Design review of a minibinder against a Chitinibacter L,D-transpeptidase Cds6 family protein

A phenylalanine in a loop is the one aromatic residue at this site on the L,D-transpeptidase Cds6 family protein from Chitinibacter. The rest of the site includes several glutamines and leucines and charges of both signs.

Target sequence: MGKIFLAYSSALLISLQPAVWAAESPTLLRSQSAKAIDALLEQWSSAWQQQLLKPYLASYADTFTPEGGLTLAQWRTQREQRVLAGEFVQIRLRDVEIVAQQLDTAEVRFVQDYRSNLLRERNRKTLWLVREHGQWKIQRELAAPAP

The starting design is a 64-residue minibinder: MDEEFIEEVRREFRRAFRDFLRRVRRSLEEGFMTPSELPMAFESFLQKFLRKVAEEVEDRLANQ

A model of the two together, with the target as the first chain:
């Protein structure tokens, strides 16, 4: 399928050919996806820090599946309490790594520091991302305590 | 925005702010919050309150 990027007719854009075919390179496409994934993480953590439940939940895929045997309803209740609780929330993501990336899926790992006036917690997180309707969303989320 | 609405916002703010300060005092006394975190907590409280006011104003404008 990478041949599709190189199969564009050379007769289409004679005057500006270098800019057109450079924009379709596999390296550029991976870079654009990585930037979009970073934007998802920023939107997700920012919504959490602002304690905005609806924007926070919008980062999750229609196909999202909770871990740990939770039903979707149980997960949503727990997350609603976590997002809305406290007088402030501060989120810091460190050591963000895209450990696997394909066209419509990705796996991201990072250390997450959560701080509020109720709780301080550090977790190692893995997010499995999918692209839905052109947008990256969280399909699975796993957290484990970190030192 | 009429005077009755402005006065209701003032009353709501006084009540909400008093309750907020009581919760902050408890957090400080119990060691769950440090004084250096007060500006962040204050800003979060104000943003949540002001978003509620903005939603009310927007609703009033939509009903014109």
């Amino acid at each position: 399928m990478g041949k599709i990027f190189l199969a564009y007719s050379s007769a289409l854009l004679i005057s500006l050919q270098p800019a057109v075919w450079a924009a379709e390179s596999p390296t550029l496409l991976r870079s654009q996806s990585a930037k979009a994934i970073d934007a998802l993480l920023e939107q997700w953590s920012s919504a959490w820090q602002q304690q905005l439940l609806k924007p926070y939940l919008a980062s999750y895929a229609d196909t999202f599946t909770p871990e740990g045997g939770l039903t979707l309803a149980q997960w949503r209740t727990q997350r609603e309490q976590r997002v809305l609780a406290g007088e402030f929330v501060q989120i810091r993501l460190r050591d963000v790594e895209i450990v696997a990336q394909q066209l419509d899926t990705a796996e991201v790992r990072f250390v997450q520091d959560y701080r509020s006036n109720l709780l301080r917690e550090r977790n190692r997180k893995t997010l499995w991302l999918v692209r839905e309707h052109g947008q990256w969303k969280i399909q699975r989320e796993l957290a484990a305590p970190a030192p | 925005m009429d005077e009755e609405f402005i006065e209701e916002v003032r009353r709501e703010f006084r009540r909400a702010f008093r309750d907020f300060l009581r919760r902050v005092r408890r957090s400080l006394e119990e060691g769950f919050m440090t004084p250096s975190e007060l500006p962040m907590a204050f800003e979060s409280f104000l943003q949540k309150f002001l978003r509620k006011v903005a939603e009310e104003v927007e609703d009033r404008l939509a009903n014109q």

Nothing here is measured: every structure and every effect on binding comes from computational prediction. The starting design has no reliable placement on the target. All swaps are in the binder, and each variant is built from the best design so far and compared with it.

Glu37Trp and Arg51Gly, both in the second helix, are together predicted to impair binding. One replaces an acid with a bulky ring, and the other introduces glycine, which tends to loosen helices. Neither design docks convincingly, so contacts cannot explain the result.

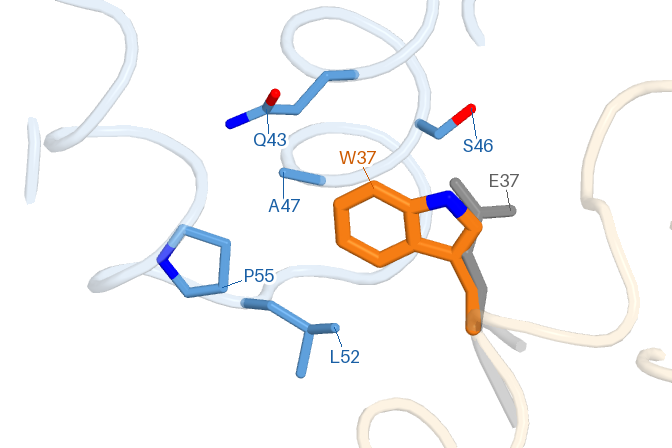
Glu37Trp near target Gln43, Ser46, Ala47, Leu52 and Pro55, with the old binder laid onto the new pose, the old side chain gray, the new one orange and target residues blue. Here and below, any dashes link polar atoms that lie close in one sampled model; only those that persist from model to model count as bonds in the text.

Phe32Lys, in the loop between the binder's helices, leaves predicted binding essentially unchanged. A hydrophobic ring gives way to a flexible, positively charged chain, but the binder's position remains uncertain. The starting design stays in place.

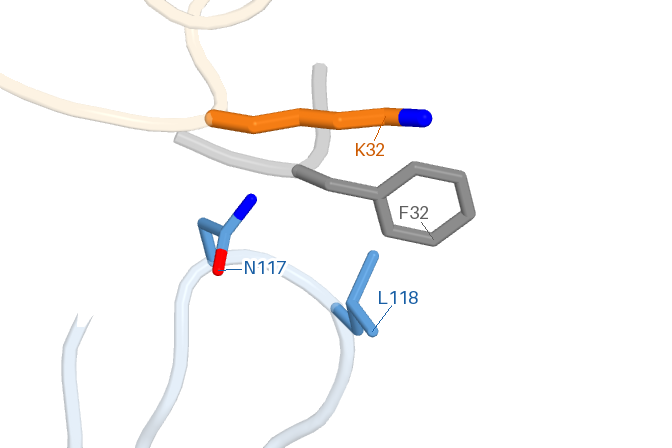
Phe32Lys with target Asn117 and Leu118.

With Val24Arg and Ser27His in the first helix, predicted affinity falls. Both side chains grow, and one trades hydrophobic character for charge. There are still no dependable contacts from which to draw a reason.

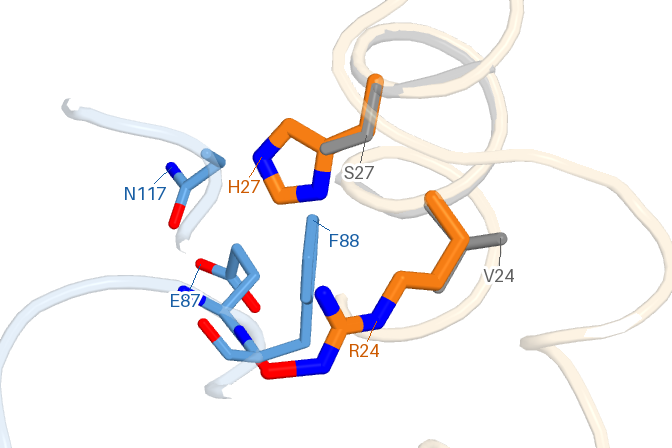
Val24Arg and Ser27His near target Glu87, Phe88 and Asn117, with the old binder laid onto the new pose.

Gln47Asn, in the second helix, is predicted to boost binding greatly. The binder now takes a defined position, in which its Asn47 hydrogen bonds to the backbone of target Gln50 and rests against target Leu52. Asparagine keeps glutamine's amide on a chain one carbon shorter, which may let the helix sit close while the amide meets the target backbone. This swap is carried forward.

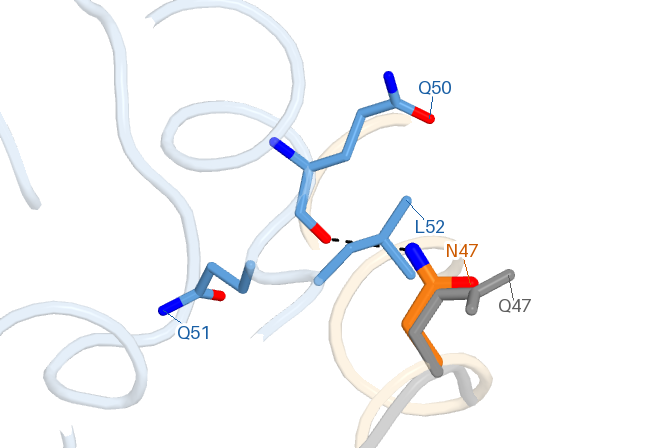
Gln47Asn beside target Gln50, Gln51 and Leu52, with the old binder laid onto the new pose.

Asn47His and Lys48Glu, neighbors in the second helix, are predicted to diminish binding sharply. Beforehand, binder Asn47 has its backbone hydrogen bond, while binder Lys48 lies against target Gln51 and Leu84 and hydrogen bonds to Gln51 and the backbones of Leu84 and Gly86. Afterward, the binder cannot be placed reliably. Histidine may fit poorly, and glutamate cannot donate hydrogen bonds as lysine does, but this pair does not separate the two effects.

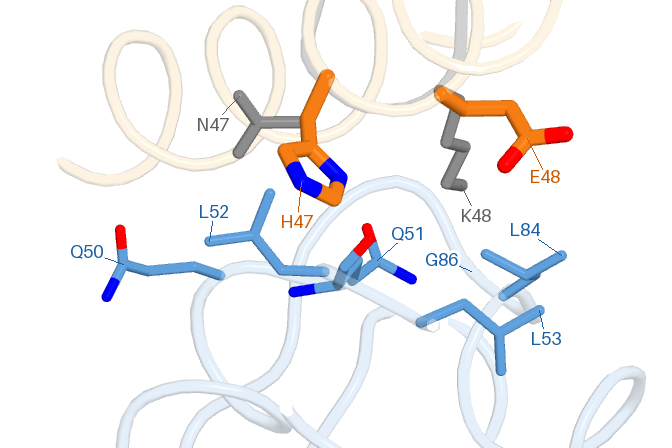
Asn47His and Lys48Glu laid onto the earlier pose, near target Gln50, Gln51, Leu52, Leu84 and Gly86.

For Glu37Arg with Lys48Ile, both in the second helix, predicted binding is reduced. In the best design so far, binder Glu37 lies against target Phe88 and forms a salt bridge with target Arg115. The variant docks differently: its Arg37 pairs with target Asp38 and Glu42, and its Ile48 meets target Gln43, Ser46, Ala47 and Pro55. Reversing one charge and removing lysine's hydrogen bonds probably makes the earlier arrangement less favorable.

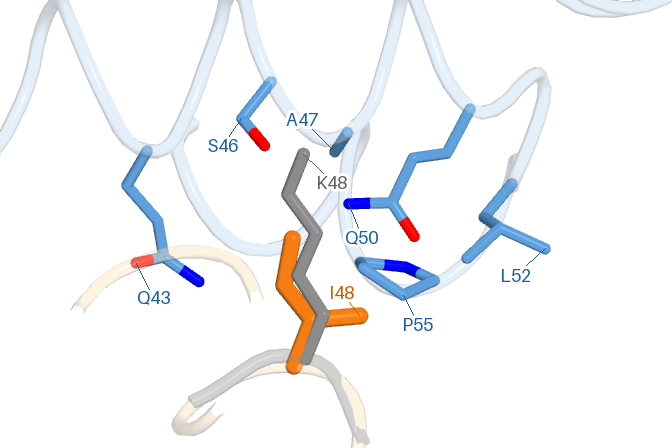
Lys48Ile near target Gln43, Ser46, Ala47 and Pro55, with the old binder laid onto the new pose.

Ser44Tyr and Arg51Trp put two aromatic residues on the second helix, and predicted affinity falls steeply. Before the swaps, binder Ser44 hydrogen bonds to target Gln51 and binder Arg51 leans on target Leu53. After them, no clear docking remains. The rings may be too large for this face of the helix, though neither can be blamed alone.

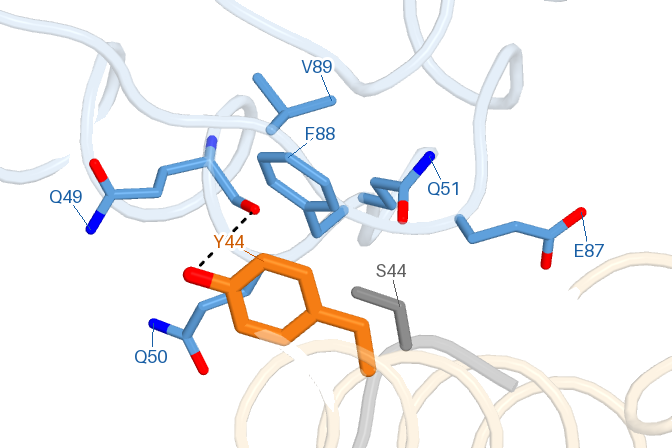
Ser44Tyr with target Gln49, Gln50, Gln51, Glu87, Phe88 and Val89.

Phe32Ser in the loop and Glu37Gly in the second helix are predicted to impair binding severely. They remove the ring that meets target Asn117 and the acid that contacts target Phe88 and Arg115, and the binder's placement becomes uncertain. The missing salt bridge, reduced packing and a more flexible helix could all contribute.

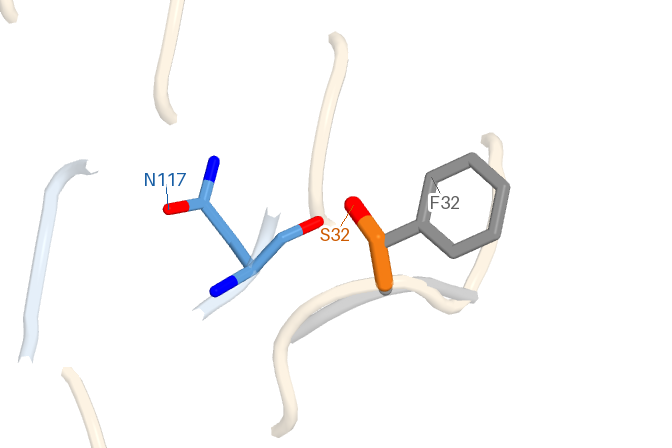
Phe32Ser laid onto the earlier pose, beside target Asn117.

Phe32Lys and Glu37Asp, at the same two positions, are predicted to improve binding. Binder Lys32 still contacts target Asn117, and binder Asp37 keeps both the packing against target Phe88 and the salt bridge to target Arg115. Binder Met40 also gains a contact with target Gln49. The shorter acid may draw the helix closer, while lysine may suit a polar neighbor. Phe32Lys alone made no difference earlier, but that design had no settled position, so the credit stays with the pair. Both swaps are kept.

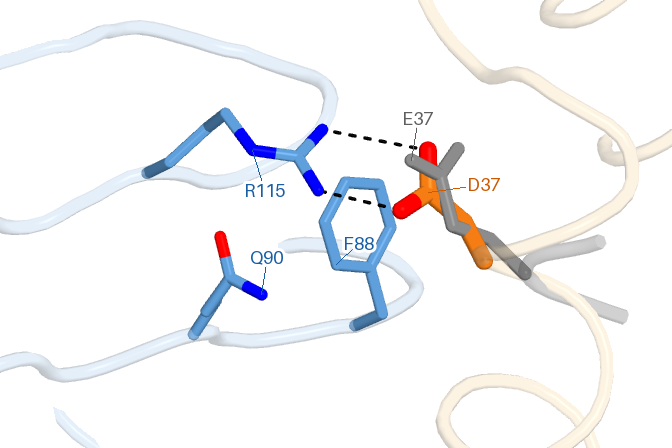
Glu37Asp with target Phe88, Gln90 and Arg115.

With Ser27Asn in the first helix and Asn47Phe in the second, predicted binding is greatly reduced. Binder Ser27 only grazes target Asn117, whereas Asn27 hydrogen bonds to it, and binder Met33 now reaches it too. Binder Phe47 lies against target Gln50 and Leu52 but lacks the backbone hydrogen bond, and binder Lys48 loses its packing against target Leu84. The losses along the second helix plausibly outweigh the new contacts.

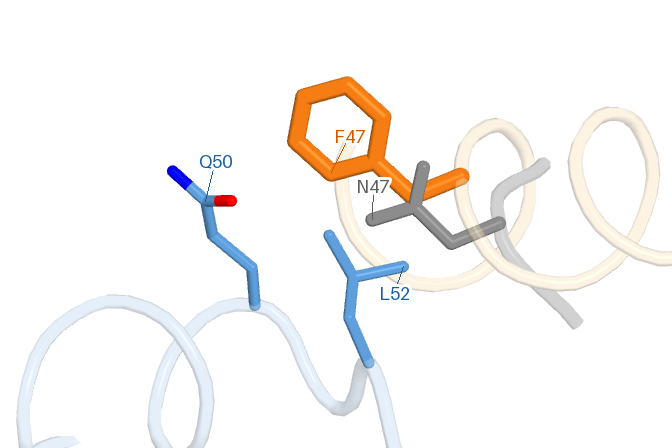
Asn47Phe beside target Gln50 and Leu52.

Ser44Trp, on its own in the second helix, is predicted to diminish binding drastically. The small serine that hydrogen bonds to target Gln51 becomes the largest side chain available, and the binder no longer docks reliably. This suggests there is little room here, which also fits the variant containing Ser44Tyr.

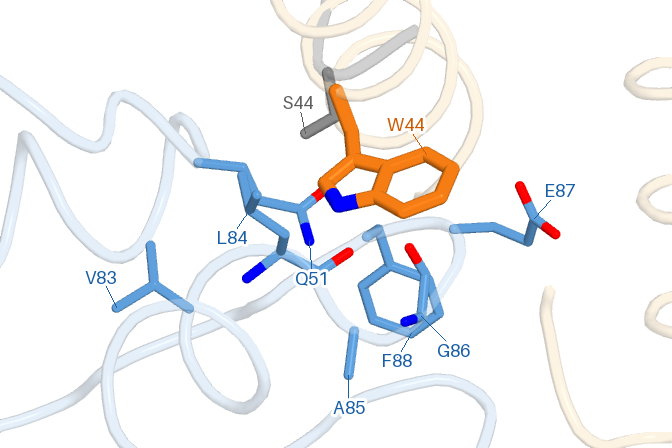
Ser44Trp laid onto the earlier pose, near target Gln51, Leu84, Gly86, Glu87 and Phe88.

When Met33Asn in the loop is combined with Ala41Leu in the second helix, predicted affinity falls a long way. Binder Met33 ordinarily lies across target Glu87 and Phe88, which binder Ala41 just brushes, but the variant has no trustworthy placement. Asparagine may cover the aromatic ring less well than methionine does, or leucine may crowd a space that suits alanine.

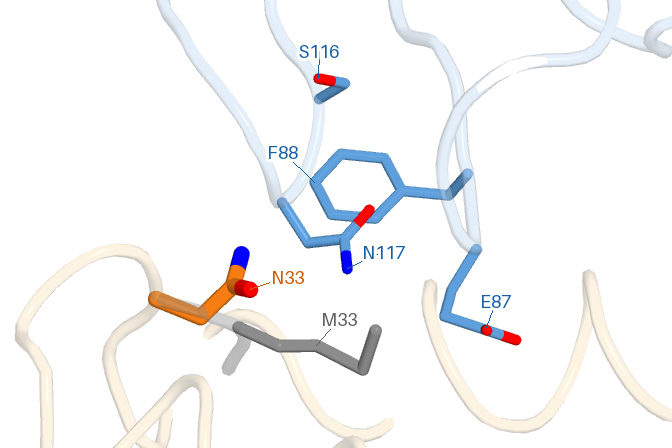
Met33Asn with target Glu87, Phe88, Ser116 and Asn117.

With Glu43Asn and Ala54Glu, both in the second helix, predicted affinity rises. The contacts explain little: binder position 43 has only marginal contact with target Gln50 before and after, and binder Glu54 just reaches target Lys54, where alanine has no consistent partner. Moving a negative charge toward that lysine may help electrostatically. Both swaps join the best design so far.

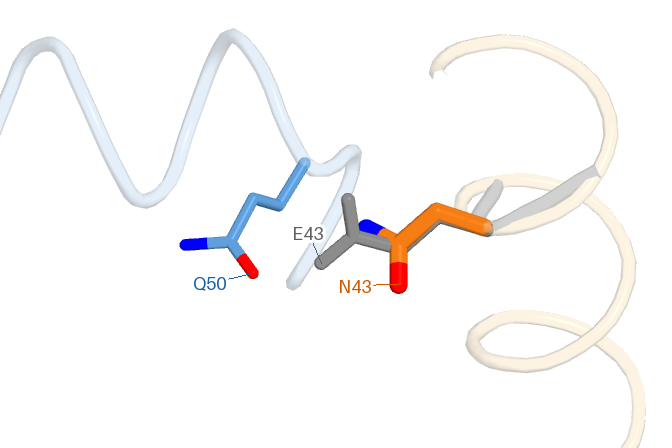
Glu43Asn beside target Gln50.

After Ser44Gly in the second helix, predicted binding is about unchanged. Glycine gives up serine's hydrogen bond and packing with target Gln51, merely skimming that residue and target Gln50. Binder Lys48 also loses its contacts with Gln51. Set beside the tyrosine and tryptophan variants, this suggests that small size matters more at binder position 44 than the hydrogen bond does. Serine is retained.

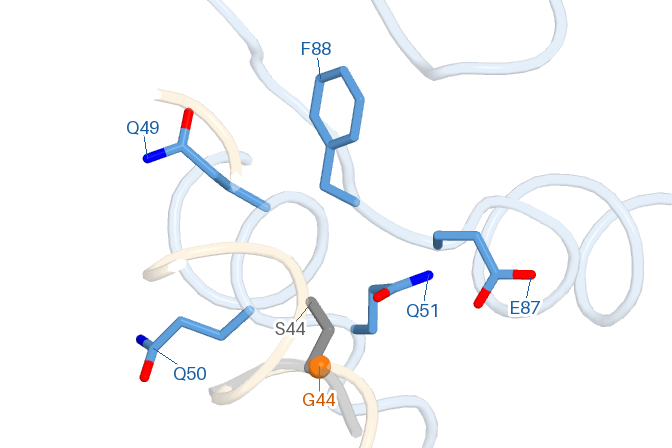
Ser44Gly with target Gln49, Gln50, Gln51, Glu87 and Phe88.

Arg23His in the first helix and Glu58Gly in the second are predicted to impair binding. Binder His23 still contacts target Glu87, but a hydrogen bond replaces arginine's salt bridge, and binder Met33 loses its contact with that glutamate. Binder Gly58 drops a faint contact with target Lys54. Weaker charge pairing is a reasonable explanation, and glycine may also destabilize the helix.

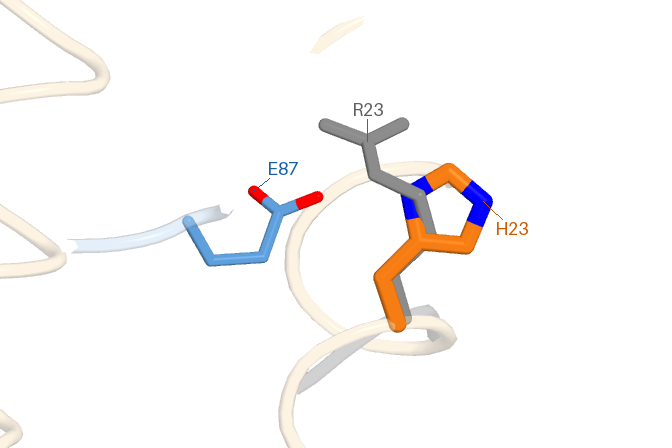
Arg23His beside target Glu87.

Lys48Glu, this time alone, is predicted to diminish binding greatly. Binder Glu48 keeps none of lysine's contacts with target Gln51, Leu84 and Gly86. Binder Ser27 also loses a hydrogen bond to target Asn117, and binder Arg51 loses a salt bridge to target Glu80. The lysine probably serves backbone carbonyl oxygens where a target helix gives way to a loop, a setting that suits a positive charge and repels an acid. Since Ser44Gly sheds the Gln51 contacts at no evident cost, those with Leu84 and Gly86 appear to matter more.

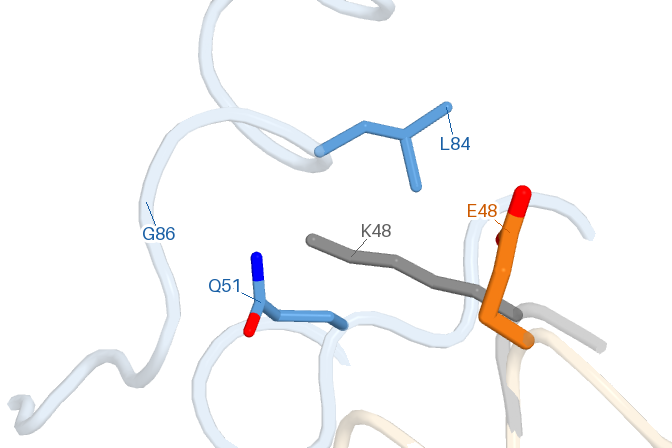
Lys48Glu with target Gln51, Leu84 and Gly86.

For Ala41Leu with Asn47Arg, both in the second helix, predicted binding is much reduced. The swaps replace the alanine next to target Glu87 and Phe88 and the asparagine bonded to the backbone of target Gln50, and the binder loses its defined position. Added bulk may hold the helix away from the target, although neither swap is tested alone.

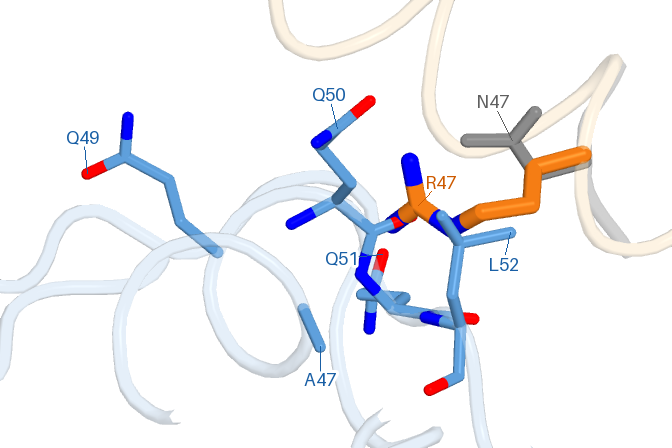
Asn47Arg laid onto the earlier pose, near target Ala47, Gln49, Gln50, Gln51 and Leu52.

The best design overall carries Phe32Lys, Glu37Asp, Glu43Asn, Gln47Asn and Ala54Glu. Its predicted binding is greatly improved over the start, and its interface is modelled with confidence.

Final sequence: MDEEFIEEVRREFRRAFRDFLRRVRRSLEEGKMTPSDLPMAFNSFLNKFLRKVEEEVEDRLANQ

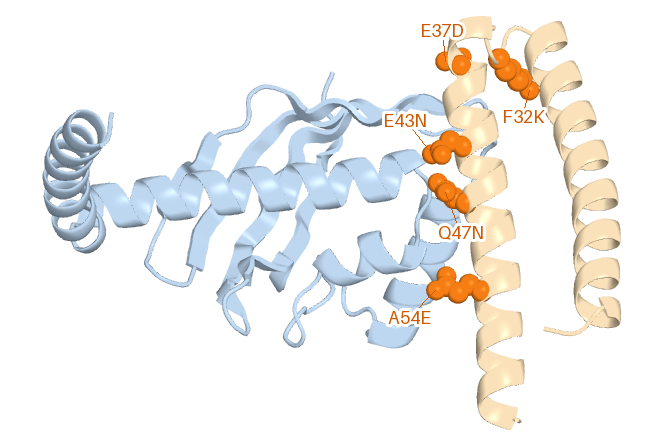
The whole final complex, with the target pale blue, the binder pale orange and the side chains that differ from the start shown as orange spheres.

The predictions favor a binder whose second helix hydrogen bonds to the target's backbone at two places. Binder position 47 does best with asparagine, a short amide that reaches target Gln50 beside Leu52. Binder position 48 does best with lysine, a positively charged donor for target Leu84 and Gly86. One turn away, binder position 44 needs to stay small, as serine or glycine. These three preferences have the firmest support, because each rests on single swaps.

Around the target's aromatic residue, Phe88, the modelled interface uses binder Met33 and Met40 for packing, with the small Ala41 alongside and Asp37 both touching the ring and pairing with target Arg115. Binder Arg23 and Arg51 supply positive partners for target Glu87 and Glu80 respectively, while binder Ser27 and Lys32 meet target Asn117. Binder Asn43 and Glu54 are favored together at the margins. These preferences are less certain, since they come mainly from paired swaps or from contacts alone.

The predictions argue most directly against tryptophan at binder position 44, glutamate at 48 and the longer glutamine at 47. On the evidence of paired swaps, they also disfavor rings or arginine at 47, leucine at 41, and giving up the acid at 37, the methionine at 33 or the arginine at 23.